Target, an IclR family transcriptional regulator from Gammaproteobacteria (possibly a single domain): MSETKYLSNQICRVLRLQKVLAGHENTGLTISEIATRLDTTASQILRDLANLQNEGFAERCPWDDNRWRLGAALAQISNRVRLHLDQAQLQLQQDITNYSKVF

Starting nanobody: EVQLQESGGGLVQAGGSLRLSCAASGRTSLINIVGWFRQAPGKEREFVAEIVSSDGSTYYADSVKGRFTISRDNAKNTVYLQMNSLKPEDTAVYYCAALVLRPTFSEYWGQGTQVTVSS

Computed backbone of the complex, before any changes:
């Protein structure tokens, strides 16, 4: 079976790691729990978390230094997208109003 | 800073046993994971085993499961690799590594210890 040469196991694992963390914001997960869910070693997960933390996509839980949760970056990205869509909708409504005017 | 010193390597007959030691010094309280890796001539360095400092969880490469056991003595800041049922393909330089997350992600390596398994 041939594998796609454009896929990186590390990139895919980092993306899946974020999905695993989702929903655990109030509890967090340990490195060992994450490693079990992704079927890999704790050292690979630690390296992934170091990269995610550097970019704001993962963070240690405030109440337990050994537990990890999603960082704010994904939510902030989503909020920015929502804001820009809202702005586009507002501009469209303004245009509709302006073009509907009669002299 | 973390310094690592491996010991316990040597020559052993196939089917025999060795115990490797990795003594850690310096800021050992910062160590998150201690692992063993090995490199045979002409091959890439490969993962063998690791232990998580916070909860003692252990992980092994498939090639060594059931034969090798990693353990830790916290009082001595030493991690052991018990290698049983050794095979000629286990011949390699064995390296201890410590992974530290704070203040920045760092990997510390020992200088290695030679393990030679004769048939």
């Amino acid at each position: 079976m041939s594998e796609t040469k454009y896929l990186s196991n590390q990139i895919c694992r980092v993306l899946r790691l974020q999905k695993v963390l989702a929903g655990h914001e109030n509890t967090g997960l340990t490195i060992s729990e994450i490693a079990t869910r992704l079927d890999t070693t704790a050292s690979q997960i630690l390296r992934d978390l170091a990269n995610l933390q550097n970019e704001g996509f993962a963070e240690r839980c405030p109440w337990d230094d050994n537990r990890w949760r999603l960082g704010a970056a994904l939510a902030q990205i989503s909020n920015r997208v929502r804001l820009h869509l809202d702005q586009a909708q507002l501009q469209l409504q303004q245009d509709i109003t302006n073009y509907s005017k009669v002299f | 800073e973390v310094q690592l010193q491996e010991s316990g390597g040597g020559l052993v007959q196939a089917g025999g046993s060795l115990r490797l030691s990795c003594a850690a010094s310096g800021r050992t309280s910062l160590i998150n994971i201690v692992g063993w890796f090995r490199q045979a001539p002409g091959k890439e360095r490969e993962f063998v085993a690791e232990i998580v400092s916070s909860d003692g969880s252990t992980y092994y490469a498939d090639s060594v499961k059931g034969r090798f056991t990693i353990s830790r003595d916290n009082a001595k800041n030493t991690v052991y690799l018990q290698m049983n049922s050794l095979k000629p393909e286990d011949t390699a330089v064995y390296y201890c590594a410590a992974l530290v997350l704070r203040p920045t992600f760092s990997e510390y390596w020992g200088q290695g210890t030679q393990v030679t398994v004769s048939s």

The site is mostly helical, with flanking loops. Numbering runs sequentially along each chain rather than following an antibody scheme. The nanobody's N32, I33, L99, L101 and F105 gather around the target's L46, while its E50 hydrogen-bonds to the target's A42 and S43. Salt bridges join nanobody R102 to target D65 and nanobody E107 to target R47.

All structures and outcomes here are computer predictions, with nothing measured in a lab. Each variant is built on and compared with the reference, the best design so far. Substitutions are always in the nanobody.

## Variant 1: I33→T

I33→T, in CDR1, ranks worse than the starting design. Isoleucine rests against the target's A42, S43 and L46, and with threonine the complex cannot be modelled confidently. Threonine keeps the branched shape but is smaller and more polar, so it probably covers this patch less well.

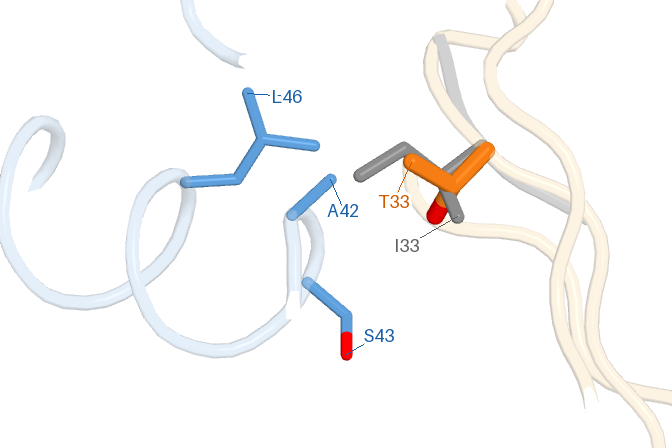
I33→T beside target A42, S43 and L46, with the old side chain gray, the new one orange and the target's residues blue. Here and below, any dashes link polar atoms that lie close in one sampled model; some don't hold up in repeat predictions, and the text doesn't count them.

## Variant 2: I33→M/F105→D

With I33→M in CDR1 and F105→D in CDR3, the nanobody is predicted to bind far worse. No reliable binding geometry emerges. Methionine is hydrophobic but unbranched and flexible, while aspartate puts a charge where phenylalanine lay against the target's L46, R47 and A50. Either could be responsible.

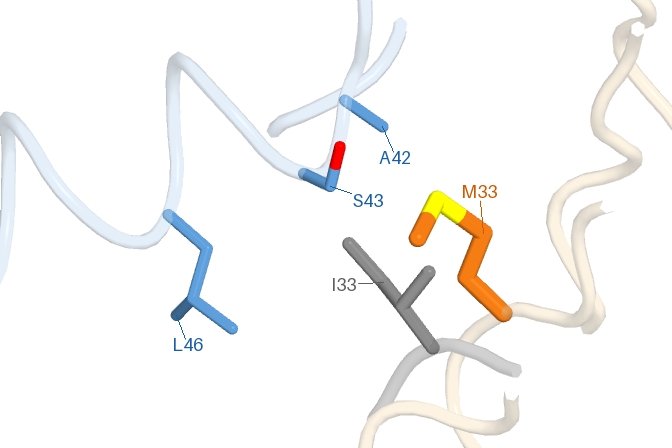
I33→M with target A42, S43 and L46.

## Variant 3: N32→S/V52→A

N32→S in CDR1 together with V52→A in CDR2 ranks far worse. The nanobody's placement becomes uncertain. Its N32 leans on target L46, whereas V52 only grazes target S32 and A42. Shortening both may leave gaps or loosen the loops, but their effects cannot be separated.

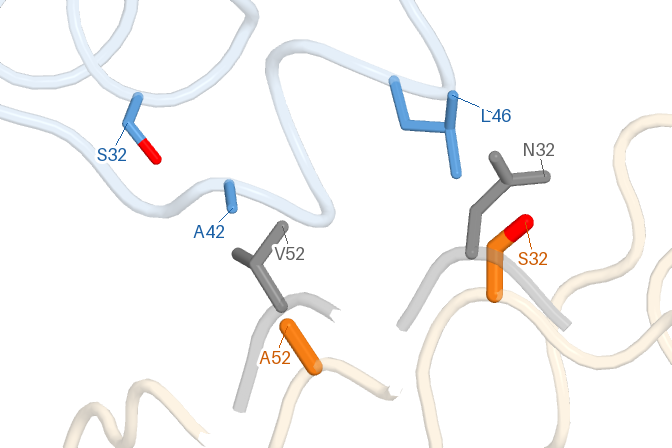
N32→S and V52→A near target S32, A42 and L46.

## Variant 4: L99→E

The modelled interaction gets weaker with L99→E in CDR3. Leucine sits against the target's S43 and L46, and the glutamate variant has no trustworthy docked structure. A carboxylate is costly to remove from water, which likely makes it a poor substitute for this nonpolar contact.

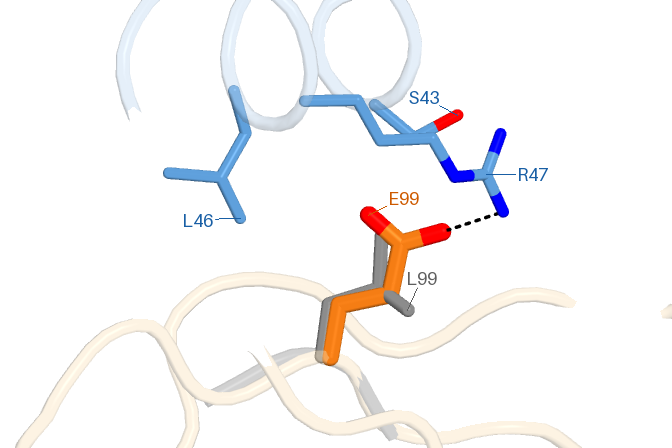
L99→E beside target S43, L46 and R47.

## Variant 5: S54→Q

S54→Q, in CDR2, ranks about the same. Serine scarcely reaches the target's N66, and the longer glutamine settles against it. Elsewhere, nanobody L101 loses contact with target R60. An added contact need not bring a net gain, and the starting design remains the reference.

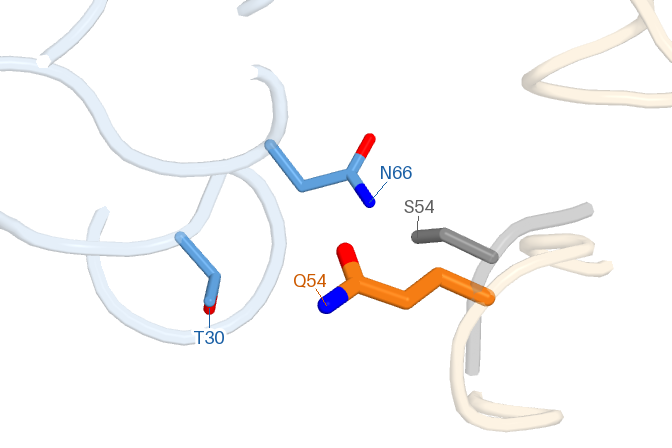
S54→Q near target T30 and N66.

## Variant 6: T104→D

Predicted binding is essentially unchanged by T104→D in CDR3. Neither residue touches the target consistently, which probably explains why the charge is tolerated. Nanobody L101 again slips off target R60, and the substitution is not kept.

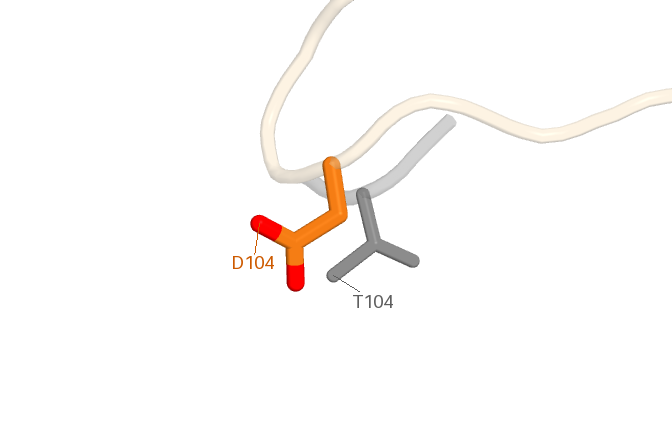
T104→D, with no target residue close enough to draw.

## Variant 7: E50→W

E50→W, in CDR2, is expected to be a much weaker binder. Glutamate hydrogen-bonds to the backbone of target A42 and S43 and to the S43 side chain. Tryptophan is far bulkier and cannot accept hydrogen bonds as a carboxylate does, a plausible reason why no dependable complex is found.

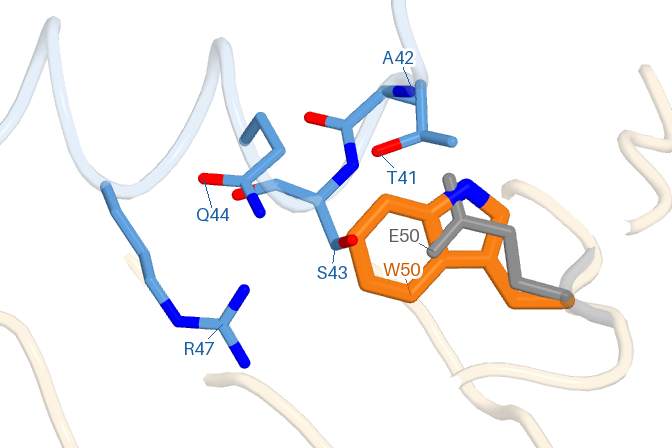
E50→W laid onto the earlier design's pose, with target T41, A42, S43, Q44 and R47.

## Variant 8: N32→I

N32→I, in CDR1, is predicted to bind better. Both residues lie against the target's L46, and no new partner appears. A hydrocarbon side chain may simply suit that leucine better than an amide does. This variant becomes the reference.

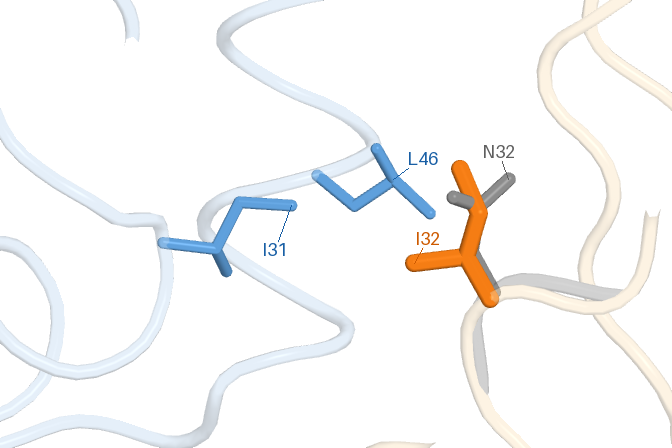
N32→I beside target I31 and L46.

## Variant 9: I33→R

I33→R, in CDR1, ranks far worse than the new reference. The model can no longer place the nanobody with confidence. A long, charged arginine seems ill suited to the uncharged surface of target A42, S43 and L46. As with threonine, the result suggests that this spot favors isoleucine's compact, nonpolar shape.

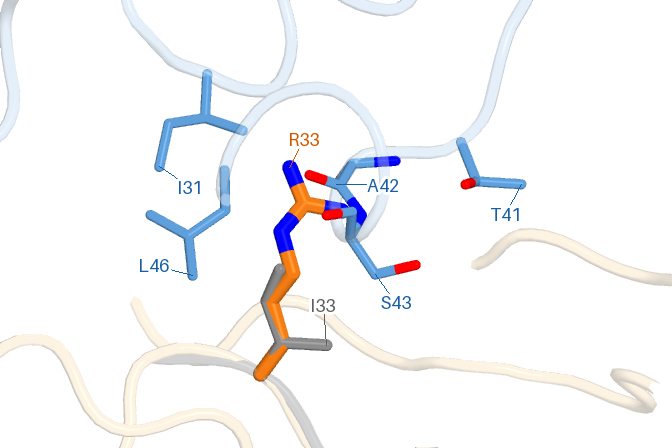
I33→R laid onto the earlier design's pose, with target I31, T41, A42, S43 and L46.

## Variant 10: S57→T

With S57→T in CDR2, the modelled interaction holds about level. Threonine preserves serine's hydrogen bond to target S32 and adds some packing against it. The shared hydroxyl may be what counts here, and the reference keeps serine.

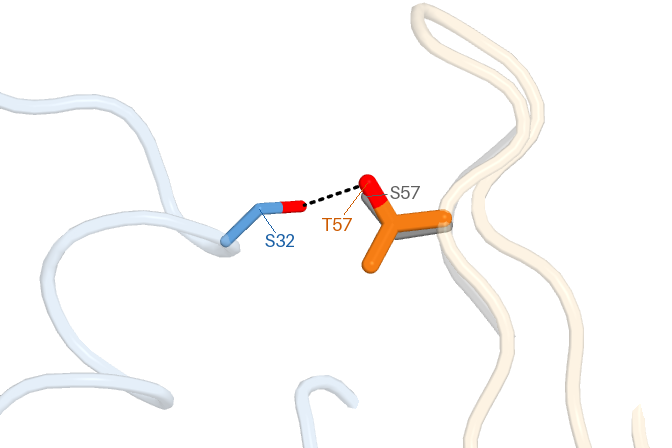
S57→T beside target S32.

## Variant 11: F105→L

F105→L, in CDR3, is expected to be a stronger binder. Leucine retains phenylalanine's contacts with target L46 and R47 but gives up target A50. Nanobody L101 and R102 stop packing against target R60, while backbone hydrogen bonds appear from nanobody L101 to target R60 and from nanobody P103 to target Q53.

The smaller side chain may let the loop settle into a better position. The reference now carries I32 and L105.

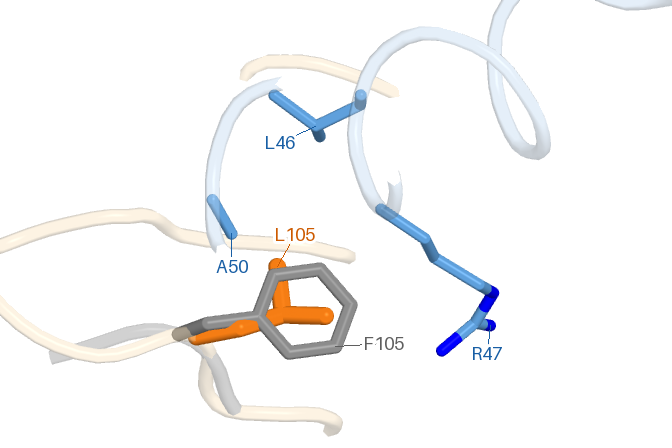
F105→L with target L46, R47 and A50.

## Variant 12: S54→Y/E107→W

The modelled interaction gets much weaker with S54→Y in CDR2 and E107→W in CDR3. The resulting structure is too uncertain for its contacts to be read. Tyrosine adds bulk near the target's N66, and tryptophan removes the salt bridge to target R47. Neither is tested alone, so the cause stays open.

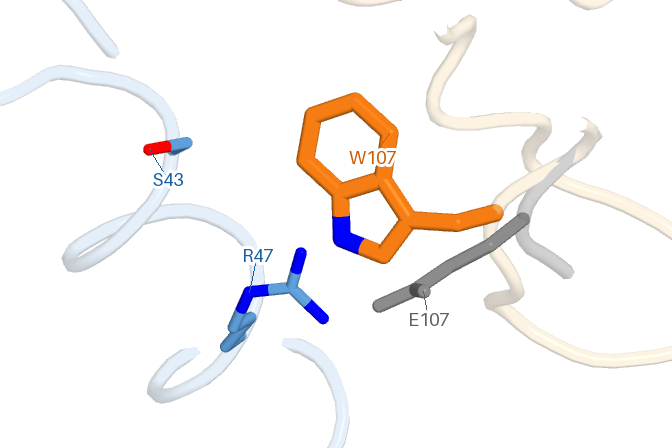
E107→W laid onto the earlier design's pose, with target S43 and R47.

## Variant 13: Y59→L/L101→V

Y59→L in CDR2 combined with L101→V in CDR3 ranks far worse. Tyrosine spans the target's A35, T41 and A42, but leucine reaches only T41. Valine keeps target L46 and W68 while losing A50 and the backbone hydrogen bond to R60.

The bond from nanobody P103 to target Q53 also disappears. Nanobody E50 shifts its packing from target S43 to T41 and A42, and nanobody R102 returns to target R60. Both smaller side chains cover less of the target, so either or both may account for the drop.

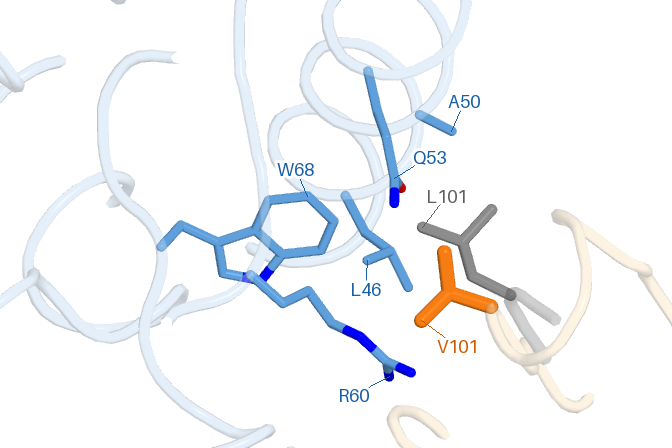
L101→V with target L46, A50, Q53, R60 and W68.

## Variant 14: L99→G

L99→G, in CDR3, is predicted to bind worse. Without a side chain, the position loses target S43 and only brushes target L46. Together with the glutamate result, this suggests a need for nonpolar bulk, although glycine could also make the loop more mobile.

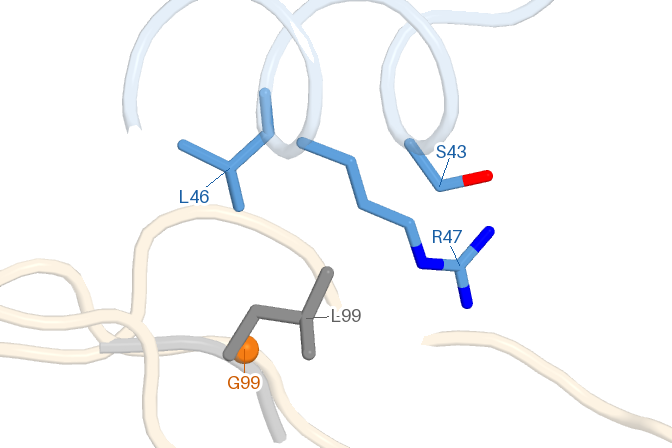
L99→G near target S43, L46 and R47.

## Variant 15: S57→T

S57→T in CDR2, now on the reference carrying L105, again ranks about the same. The hydrogen bond to target S32 persists and the extra packing returns. The two residues look interchangeable in both backgrounds, and serine stays.

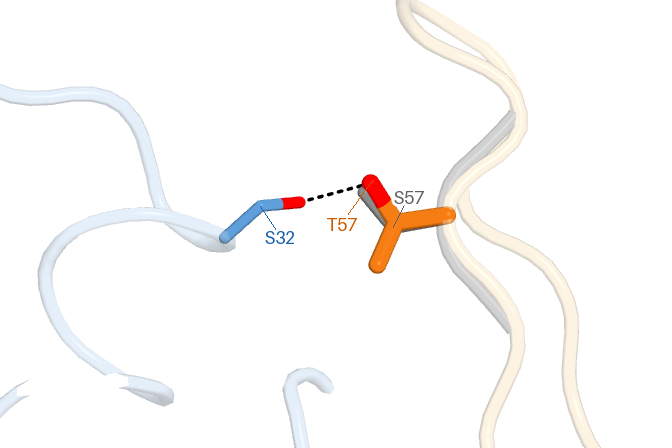
S57→T next to target S32.

## Variant 16: E107→K

E107→K, in CDR3, is expected to be a far weaker binder. Glutamate forms a salt bridge with the target's R47, and lysine would bring a positive charge up to that arginine. Repulsion is a likely explanation, though the modelled complex is too uncertain to show it.

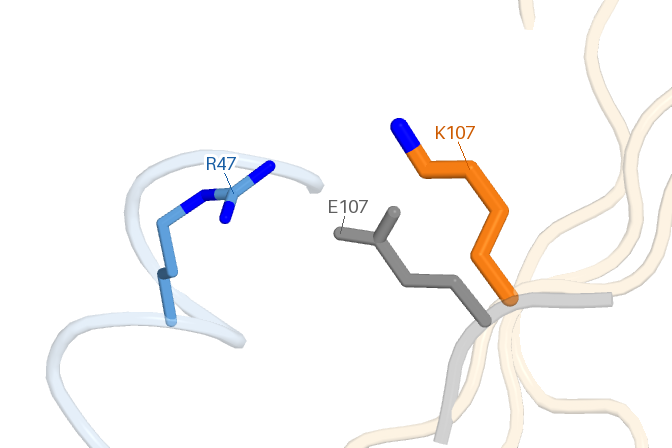
E107→K beside target R47.

## Variant 17: L105→R

With L105→R in CDR3, the design ranks worse. Leucine lies against target L46 and R47, whereas arginine makes no lasting target contact. Nanobody L99 also loses target L46, and the loop's backbone hydrogen bonds to target R60 and Q53 vanish. A long, positive side chain near target R47 may unseat the loop.

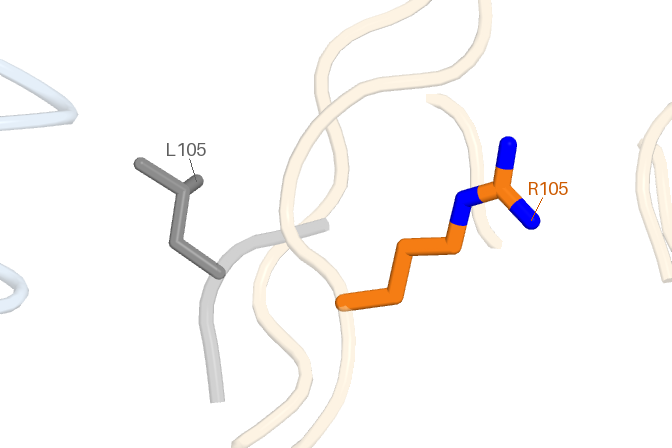
L105→R with the old binder laid onto the new pose and no target residue close enough to draw.

## Variant 18: I32→D/E107→Y

The modelled interaction gets stronger with I32→D in CDR1 and E107→Y in CDR3. Aspartate still touches the target's L46 and adds a salt bridge to target R60. Tyrosine replaces the salt bridge to target R47 with a hydrogen bond. Nanobody L101 also gains contact with target L49, and nanobody R102 packs against target R60 again.

The new salt bridge is a plausible contributor, but neither substitution can be credited alone. Position 32 evidently need not be hydrophobic, nor position 107 acidic, at least in this combination. Both substitutions are kept.

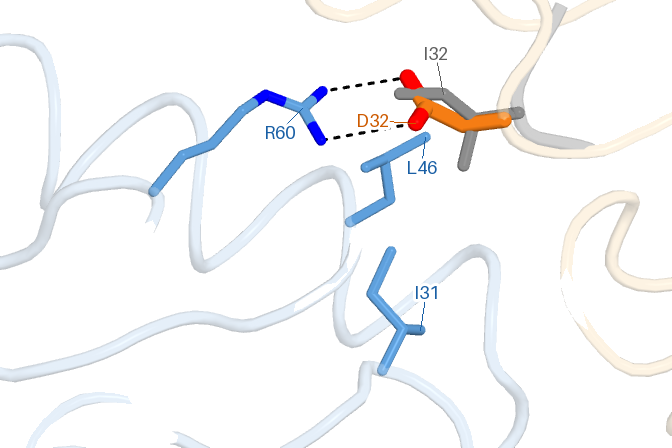
I32→D with target I31, L46 and R60.

## The resulting design

Variant 18 is the best overall. It differs from the start by N32→D/F105→L/E107→Y, ranks far better than the starting design, and has a confidently predicted interface.

Final nanobody: EVQLQESGGGLVQAGGSLRLSCAASGRTSLIDIVGWFRQAPGKEREFVAEIVSSDGSTYYADSVKGRFTISRDNAKNTVYLQMNSLKPEDTAVYYCAALVLRPTLSYYWGQGTQVTVSS

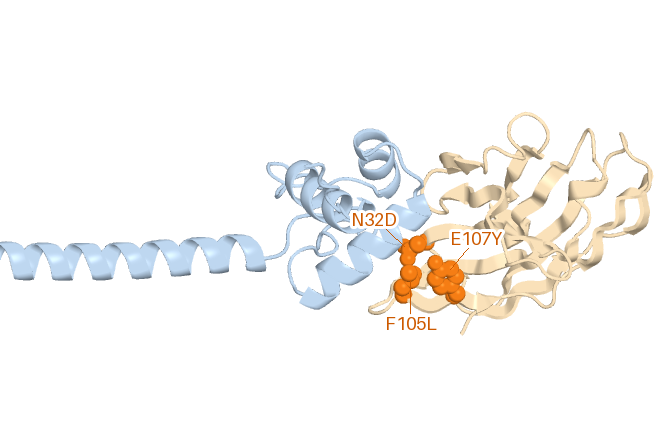
The whole final complex, with the target pale blue, the nanobody pale orange and the side chains that differ from the start as orange spheres.

## What the predictions favor

The predictions favor nonpolar side chains around the target's L46: isoleucine at nanobody position 33 and leucine at 99 and 105, where it outranks phenylalanine. Nanobody L101 and Y59 cover neighboring surface and are worth retaining, though they are only tested together.

Around that core, the favored design matches the target's polar groups. Nanobody E50 hydrogen-bonds to target A42 and S43, and the CDR3 backbone bonds to target Q53 and R60. Nanobody D32 and Y107, supported as a pair, meet target R60 and R47, while nanobody R102 pairs with target D65. Nanobody position 57 accepts serine or threonine, and glutamine at 54 or aspartate at 104 makes little difference.

The predictions disfavor polar or charged replacements at nanobody positions 33 and 99, removal of the side chain at 99, tryptophan at 50, and positive charge at 105 or 107 near the target's R47.